Designing a minibinder against a Thermomonas homeodomain-like protein

The surface that the binder covers on this target, a homeodomain-like domain-containing protein from Thermomonas, is built partly from helices and partly from strands. It presents a mixture of charged, polar and nonpolar side chains. Nothing here has been tested at the bench: the structures and all the changes in binding are computational predictions.

The target sequence is MSQVIRELLDAGVTAEQVERLVTEMGGLSVYLPRQYDPARSAVCRDLTEVAGEQAARTLVQHYAGCRIVIPLGQAFMRERLRARIARMRAAGHSVPQIARTLRVHVRQVQRLLRETQDVVA

The binder has 63 residues and starts as MEILYDKDGITAYRSRSLIQVAYKGKVYAYDGDIKTIDELLEQLEDAPKEVVEVAKKVFKKLQ

Backbone model:
Amino acid sequence: MSQVIRELLDAGVTAEQVERLVTEMGGLSVYLPRQYDPARSAVCRDLTEVAGEQAARTLVQHYAGCRIVIPLGQAFMRERLRARIARMRAAGHSVPQIARTLRVHVRQVQRLLRETQDVVA
Amino acid sequence: MEILYDKDGITAYRSRSLIQVAYKGKVYAYDGDIKTIDELLEQLEDAPKEVVEVAKKVFKKLQ
């Protein structure tokens, strides 16, 4: 898992906010200003709109004056999907219902459920 | 999304408040509300010259 993502989660940014960040801004090379200032910095504004004020402040705190690449978050997003599938399965949903609800192919739902069982078992 | 430049393998577009320049598989974002070339150069300090030159052209175009 990316250090950037870990820093955000450790600062209390929600997993949902991190999801939005990596989905909407992943792969972008951005310059973080020396101070959090959404009135003067479009980077601060966009980060705040996408992932919330706490996320924007945390990135500025850690990377002030630096250019960073927003993580793609592929491993993080896979774990988020796995957790959603597991919760729906525990709630009694069928594999086809999970696939339809999460808009993921049935094969992928089955694969992620199998991987979860392999780890736990 | 508004396309602002698209030539020679370099594309610049606006998404939200940022201008994003795609070049050689990477995307460089900078503040679309900048007022001076000095601000632009600061935000693109480590970016390729080709990205900086396109960003300058876009900046002049938006004046």
């Amino acid at each position: 898992m990316s250090q950037v993502i870990r820093e955000l989660l450790d600062a209390g940014v929600t997993a949902e906010q991190v999801e939005r960040l990596v989905t909407e801004m992943g792969g972008l090379s951005v310059y973080l200003p020396r101070q959090y200032d959404p009135a003067r910095s479009a980077v601060c504004r966009d980060l705040t709109e996408v992932a919330g004020e706490q996320a924007a402040r945390t990135l500025v705190q850690h990377y002030a004056g630096c250019r960073i690449v927003i993580p793609l978050g592929q491993a993080f997003m896979r774990e988020r999907l796995r957790a959603r599938i597991a919760r729906m399965r525990a709630a009694g949903h069928s594999v086809p219902q999970i696939a339809r609800t999460l808009r993921v192919h049935v094969r992928q739902v089955q694969r992620l459920l199998r991987e979860t069982q392999d780890v736990v078992a | 999304m508004e396309i602002l430049y698209d030539k020679d393998g370099i594309t610049a577009y606006r998404s939200r408040s940022l201008i994003q320049v795609a070049y050689k598989g990477k995307v460089y974002a900078y503040d679309g509300d900048i007022k001076t070339i000095d601000e632009l150069l600061e935000q693109l300090e480590d970016a390729p010259k080709e990205v900086v030159e396109v960003a300058k052209k876009v900046f002049k175009k938006l004046q």

Each trial makes one or more swaps in the binder and is compared with the reference, meaning the best design up to that point. The first reference is the starting design, whose position on the target cannot be predicted with confidence.

Trial 1 changes leucine 18 to alanine in the binder's third strand, and predicted affinity decreases. Neither version settles into a reliable pose, so there are no contacts to explain the difference. Alanine offers much less nonpolar surface than leucine and is less suited to a strand, but either explanation is a guess here. The starting design remains the reference.

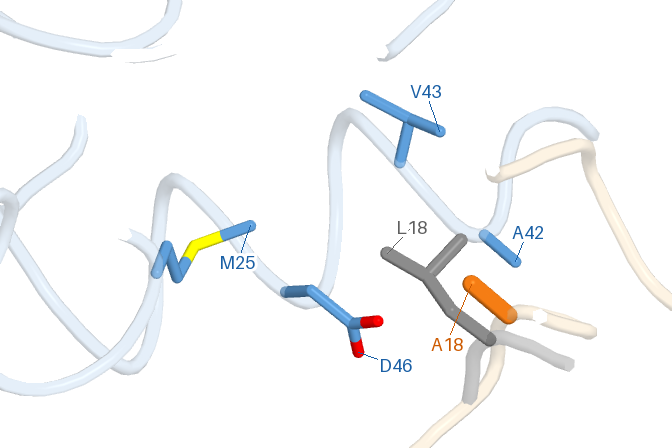
Leucine 18 to alanine beside target Met25, Ala42, Val43 and Asp46, with the old side chain in gray, the new one in orange and the target's residues in blue. Dashes in these pictures mark polar contacts in a single prediction; the text counts only contacts that most of the models share.

Trial 2 changes aspartate 31 to glycine in the fourth strand. This is predicted to boost binding. The binder now has a credible pose, in which its Gly31 just grazes the target's Ala42. So faint a contact is unlikely to supply much attraction itself. More plausibly, removing the side chain lets the two proteins approach, or glycine allows a backbone shape that other residues resist. The Gly31 design becomes the reference.

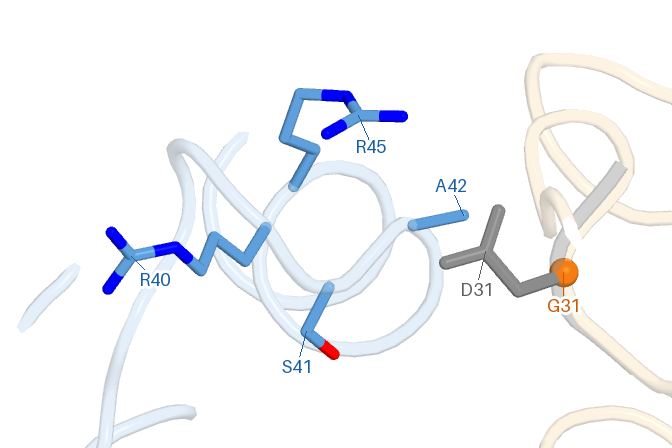
Aspartate 31 to glycine, with target Arg40, Ser41, Ala42 and Arg45.

Trial 3 combines glutamine 20 to arginine, in the third strand, with glycine 31 to alanine. Predicted affinity decreases sharply. In the reference, the binder's Gln20 rests against target Leu28 and its Gly31 lies by target Ala42; with both swaps, the pose becomes uncertain. Arginine may put a charge beside a nonpolar side chain, and alanine may fill space that needs to stay empty. This trial cannot separate the two effects, and neither swap is kept.

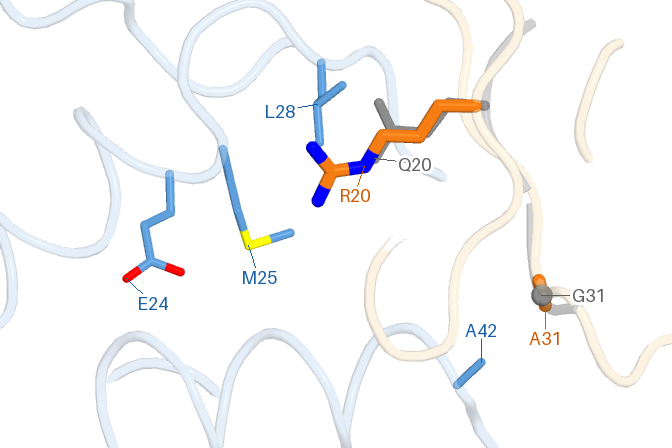
Glutamine 20 to arginine and glycine 31 to alanine, with target Glu24, Met25, Leu28 and Ala42.

In trial 4, glycine 31 to phenylalanine is predicted to diminish binding greatly. The light touch on target Ala42 gives way to a complex with no dependable arrangement. An aromatic ring can bury a good deal of nonpolar surface, but only where there is a hollow to receive it, and this site appears to offer none. Gly31 stays.

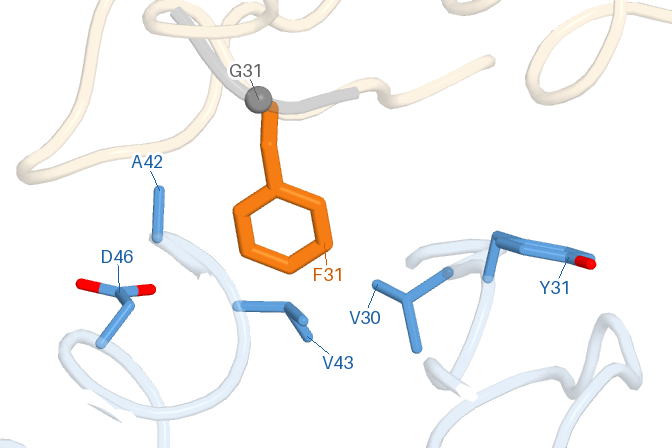
Glycine 31 to phenylalanine, with target Val30, Tyr31, Ala42, Val43 and Asp46.

Trial 5 moves to the binder's first helix with glutamine 43 to asparagine, and predicted affinity decreases. Like glutamine, the asparagine lies against target Tyr31 and hydrogen bonds through its backbone to target Arg67. The differences appear elsewhere: the binder's Glu42 stops packing against Tyr31, while its Arg16 gains packing against target Glu49. Asparagine is shorter and less comfortable in a helix, so it may shift this segment a little, though the contacts give no clear answer. The reference keeps Gln43.

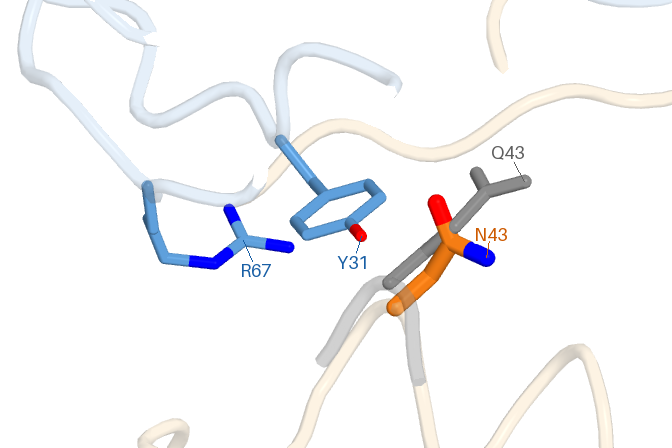
Glutamine 43 to asparagine, with target Tyr31 and Arg67.

Trial 6 tries glycine 31 to serine. The result is a large decrease in predicted affinity. Where glycine brushes target Ala42, serine leaves the binder without a trustworthy pose. Because serine is small and uncharged, neither great bulk nor a negative charge is needed to cause trouble here. Aspartate, phenylalanine and serine all fare worse than glycine, which suggests a need for no side chain at all, or for glycine's backbone freedom. The swap is dropped.

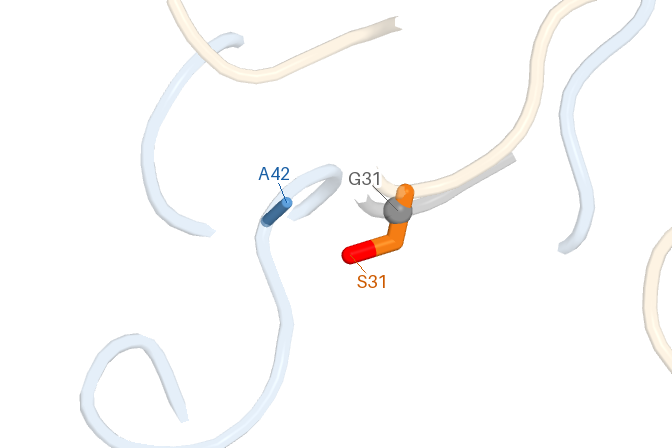
Glycine 31 to serine, with target Ala42.

Trial 7, glutamate 42 to aspartate in the first helix, is predicted to diminish binding. The binder's Glu42 both hydrogen bonds to target Tyr31 and packs against it, whereas aspartate, one carbon shorter, hardly reaches it. The binder's Arg16 again picks up packing against target Glu49. The weaker contact with the tyrosine may contribute, but aspartate is also a poorer helix former, so the result does not show that the hydrogen bond is essential. The reference is unchanged.

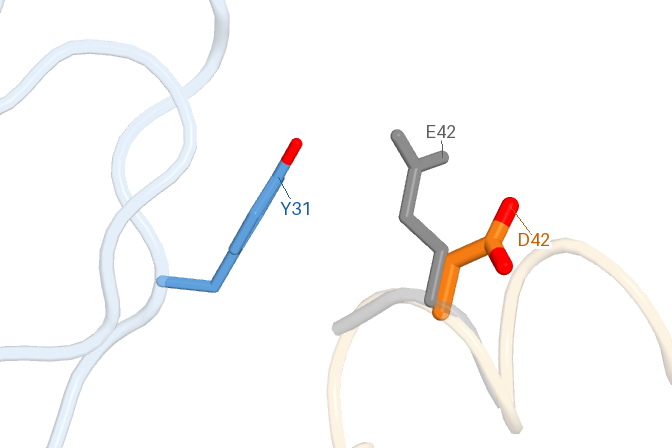
Glutamate 42 to aspartate, with target Tyr31.

With arginine 16 to asparagine, in a binder loop, trial 8 brings a steep decrease in predicted affinity. Arg16 forms salt bridges with target Glu24 and Glu49 and lies against target Asp46 and Val50. Its long, positively charged side chain is a natural match for this acidic patch. Asparagine has neither the reach nor the charge, which probably explains why the variant cannot be placed reliably. Arg16 is retained.

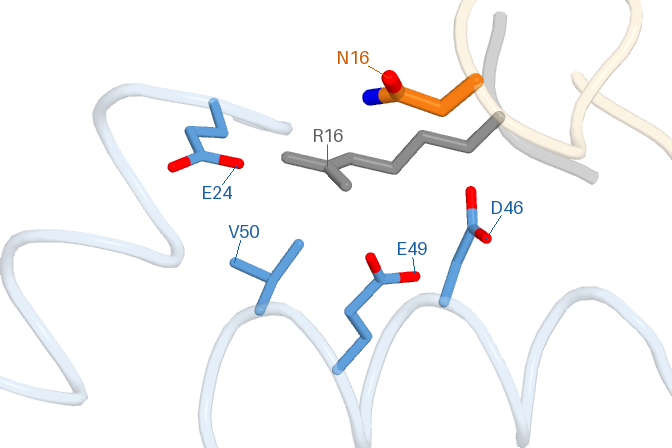
Arginine 16 to asparagine, with target Glu24, Asp46, Glu49 and Val50.

Trial 9 changes the neighbouring loop residue, serine 15 to lysine, and predicted affinity increases. Serine only skims target Asp46, while lysine makes light contact with both Asp46 and Glu24. No salt bridge appears, so the gain may come from the general attraction between an added positive charge and an acidic surface. This design, carrying Lys15 and Gly31, is the new reference.

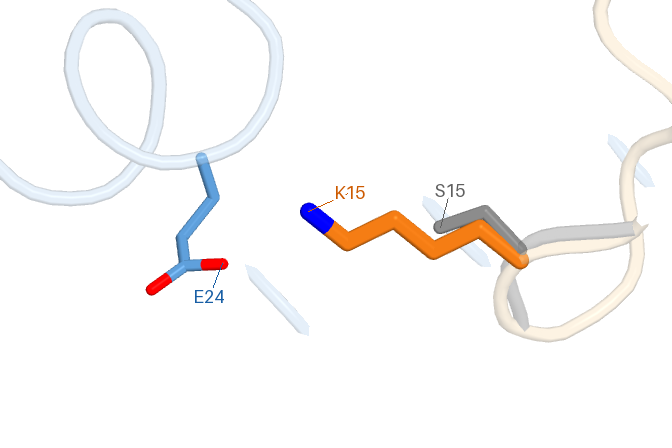
Serine 15 to lysine, with target Glu24.

Trial 10 changes arginine 16 to proline, which is predicted to diminish binding severely. In the current reference, Arg16 has a salt bridge to target Glu24 and packs against target Asp46 and Val50. With proline, no convincing pose remains. Proline removes the charge and restricts the loop's backbone, and the evident lesson, in line with the asparagine result, is that the acidic patch probably needs the partner it has lost. The swap is not carried forward.

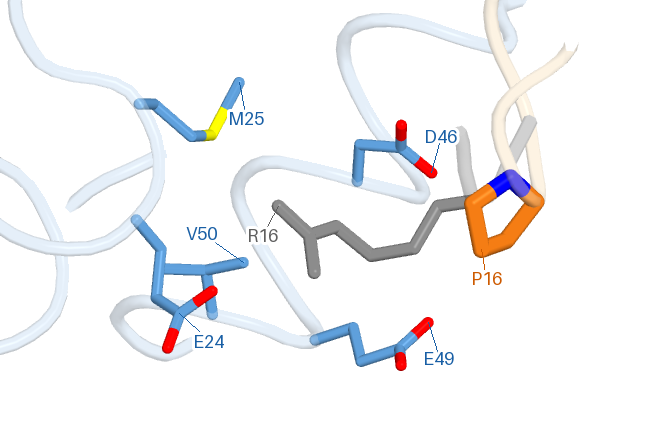
Arginine 16 to proline, overlaid on the reference pose, with target Glu24, Met25, Asp46, Glu49 and Val50.

Trial 11 pairs arginine 16 to leucine with glutamate 45 to tyrosine, both in loops. Together they are predicted to diminish binding. Leu16 still packs against target Asp46, but the salt bridge to Glu24 and the contact with Val50 are gone, as is a hydrogen bond from the backbone of binder Leu18 to Asp46. At binder position 45, a faint contact with target Arg67 is exchanged for packing against target Tyr31. The decrease is smaller than with asparagine or proline at position 16, but we cannot tell whether leucine is better tolerated or tyrosine compensates. Both swaps are set aside.

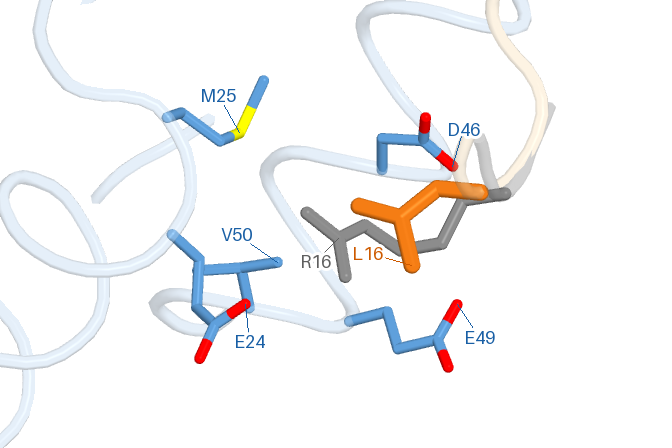
Arginine 16 to leucine, with target Glu24, Met25, Asp46, Glu49 and Val50.

In trial 12, isoleucine 10 to valine in the second strand leaves predicted affinity about the same. Neither residue has a lasting contact with the target. Both are branched, nonpolar and well suited to strands, so the binder's fold probably notices little. The reference keeps Ile10.

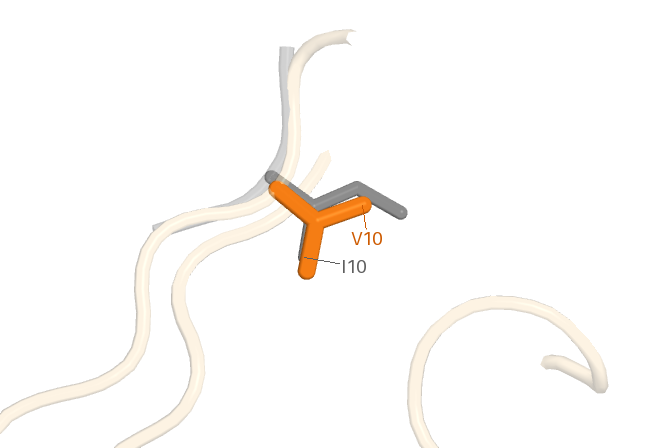
Isoleucine 10 to valine, with no target residue near enough to draw.

Trial 13 tests arginine 16 to tyrosine. Predicted affinity decreases by a wide margin. Yet the tyrosine looks well connected: it hydrogen bonds to target Glu24 and packs against target Asp46, Glu49 and Val50. What has gone is the salt bridge, replaced by a bond from a neutral hydroxyl. Every replacement tried at this position lacks a positive charge and fares worse, so filling the space and touching the same residues seem to be insufficient. Arg16 stays.

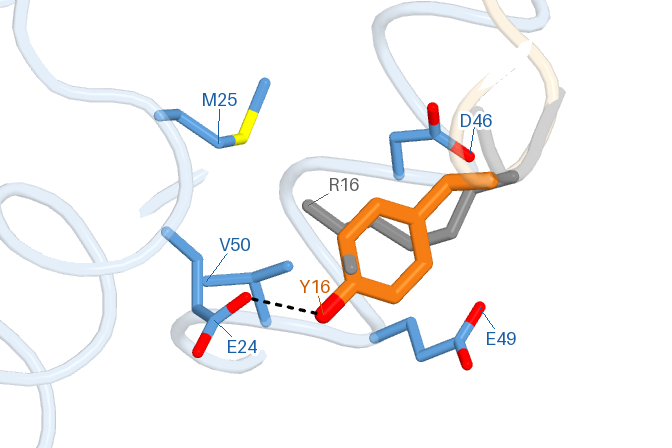
Arginine 16 to tyrosine, with target Glu24, Met25, Asp46, Glu49 and Val50.

Trial 14 makes the swap alanine 29 to arginine in the fourth strand, and a large decrease in affinity is predicted. The binder's Ala29 hydrogen bonds to target Ser29, backbone to backbone, as paired strands do. The arginine variant has no well-defined pose. Arginine has the same backbone groups as alanine, so its long, charged side chain presumably obstructs the close approach that pairing requires. Alanine is kept.

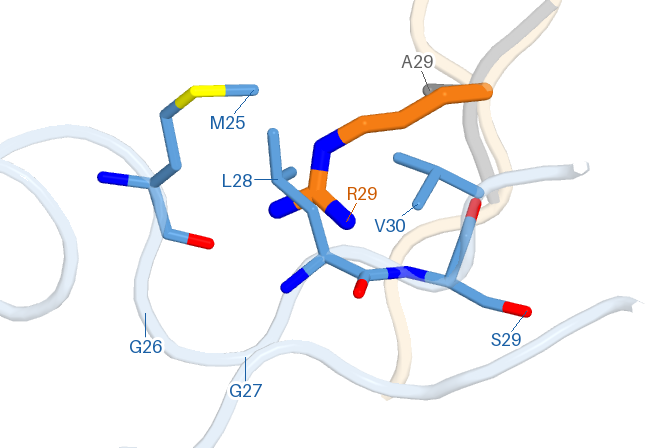
Alanine 29 to arginine, overlaid on the reference pose, with target Met25, Gly26, Gly27, Leu28, Ser29 and Val30.

Trial 15 joins glutamine 20 to proline with glutamate 42 to arginine. The pair is predicted to boost binding. Pro20 packs against target Leu28, as glutamine does, but with a compact nonpolar ring. Arg42 only brushes target Tyr31, giving up glutamate's hydrogen bond and packing. Elsewhere, binder Lys15 gains a hydrogen bond to the backbone of target Glu24, and binder Leu18 loses its packing against target Asp46.

Proline may suit the leucine better, and arginine may help through its charge or its liking for helices, but neither swap is tested alone. The result does show that the binder can do without Glu42's hydrogen bond in this setting. Both swaps enter the reference.

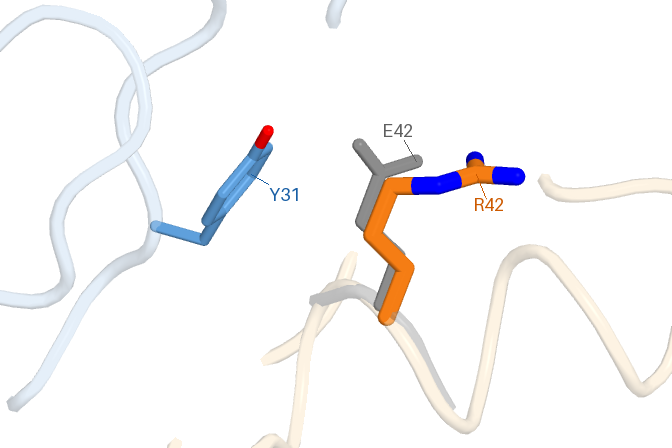
Glutamate 42 to arginine, with target Tyr31.

Trial 16 changes lysine 26 to glutamate in the fourth strand, with no appreciable change in predicted affinity. Neither side chain contacts the target consistently. That even a charge reversal matters so little suggests that positive charge helps at particular sites rather than everywhere on the binder. The reference keeps Lys26.

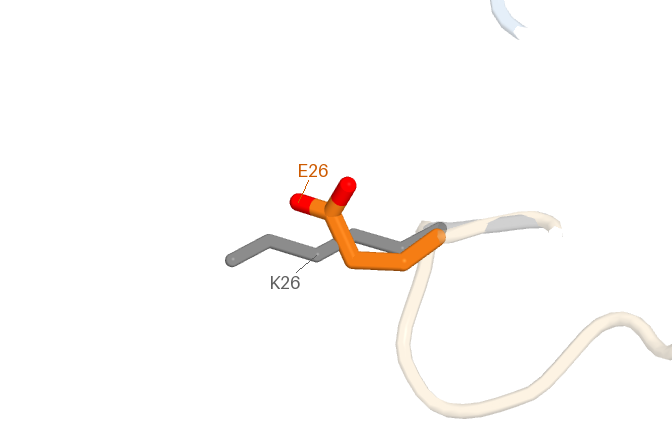
Lysine 26 to glutamate, with no target residue near enough to draw.

The best design overall is the one from trial 15. It carries Lys15, Pro20, Gly31 and Arg42, has a confidently modelled interface, and is predicted to bind far better than the starting design.

Its sequence is MEILYDKDGITAYRKRSLIPVAYKGKVYAYGGDIKTIDELLRQLEDAPKEVVEVAKKVFKKLQ

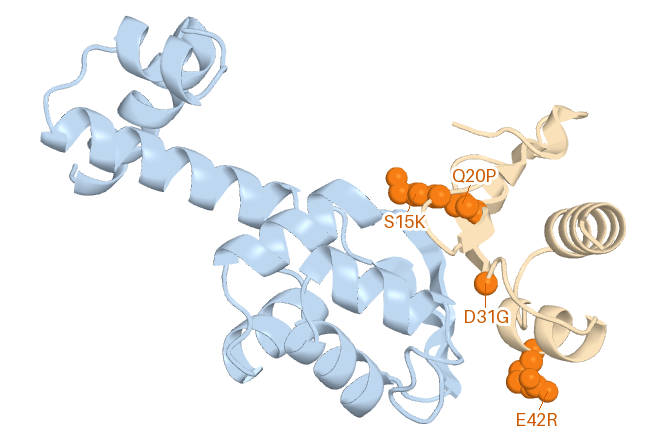
The whole final complex, with the target in pale blue, the binder in pale orange and the side chains that differ from the start as orange spheres.

The predictions favor a binder that brings positive charge to the target's acidic patch. In the final model, binder Arg16 forms salt bridges with target Glu24 and Glu49 and packs against Asp46 and Val50, while binder Lys15 bonds to the Glu24 backbone and rests on Leu28. Nearby, binder Ser17 hydrogen bonds to target Asp46 and touches Ala42, binder Leu18 covers target Ala42 and Val43, and binder Asp33 pairs with target Arg45. Ser17 and Asp33 are never varied, so their roles rest on the modelled structure alone.

The predictions also favor a close fit along the target's strand. Binder Val27 and Ala29 pair with the backbone of target Ser29, and binder Pro20 and Val27 lay nonpolar surface on target Leu28. Binder Gln43 packs against target Tyr31 and, like Ala29, offers its backbone to target Arg67. The changes to avoid are a neutral residue at binder position 16, a side chain at 31, a long charged one at 29, and shortening Leu18 to alanine, Glu42 to aspartate or Gln43 to asparagine. Positions 10 and 26 lie clear of the interface and tolerate the swaps tried there.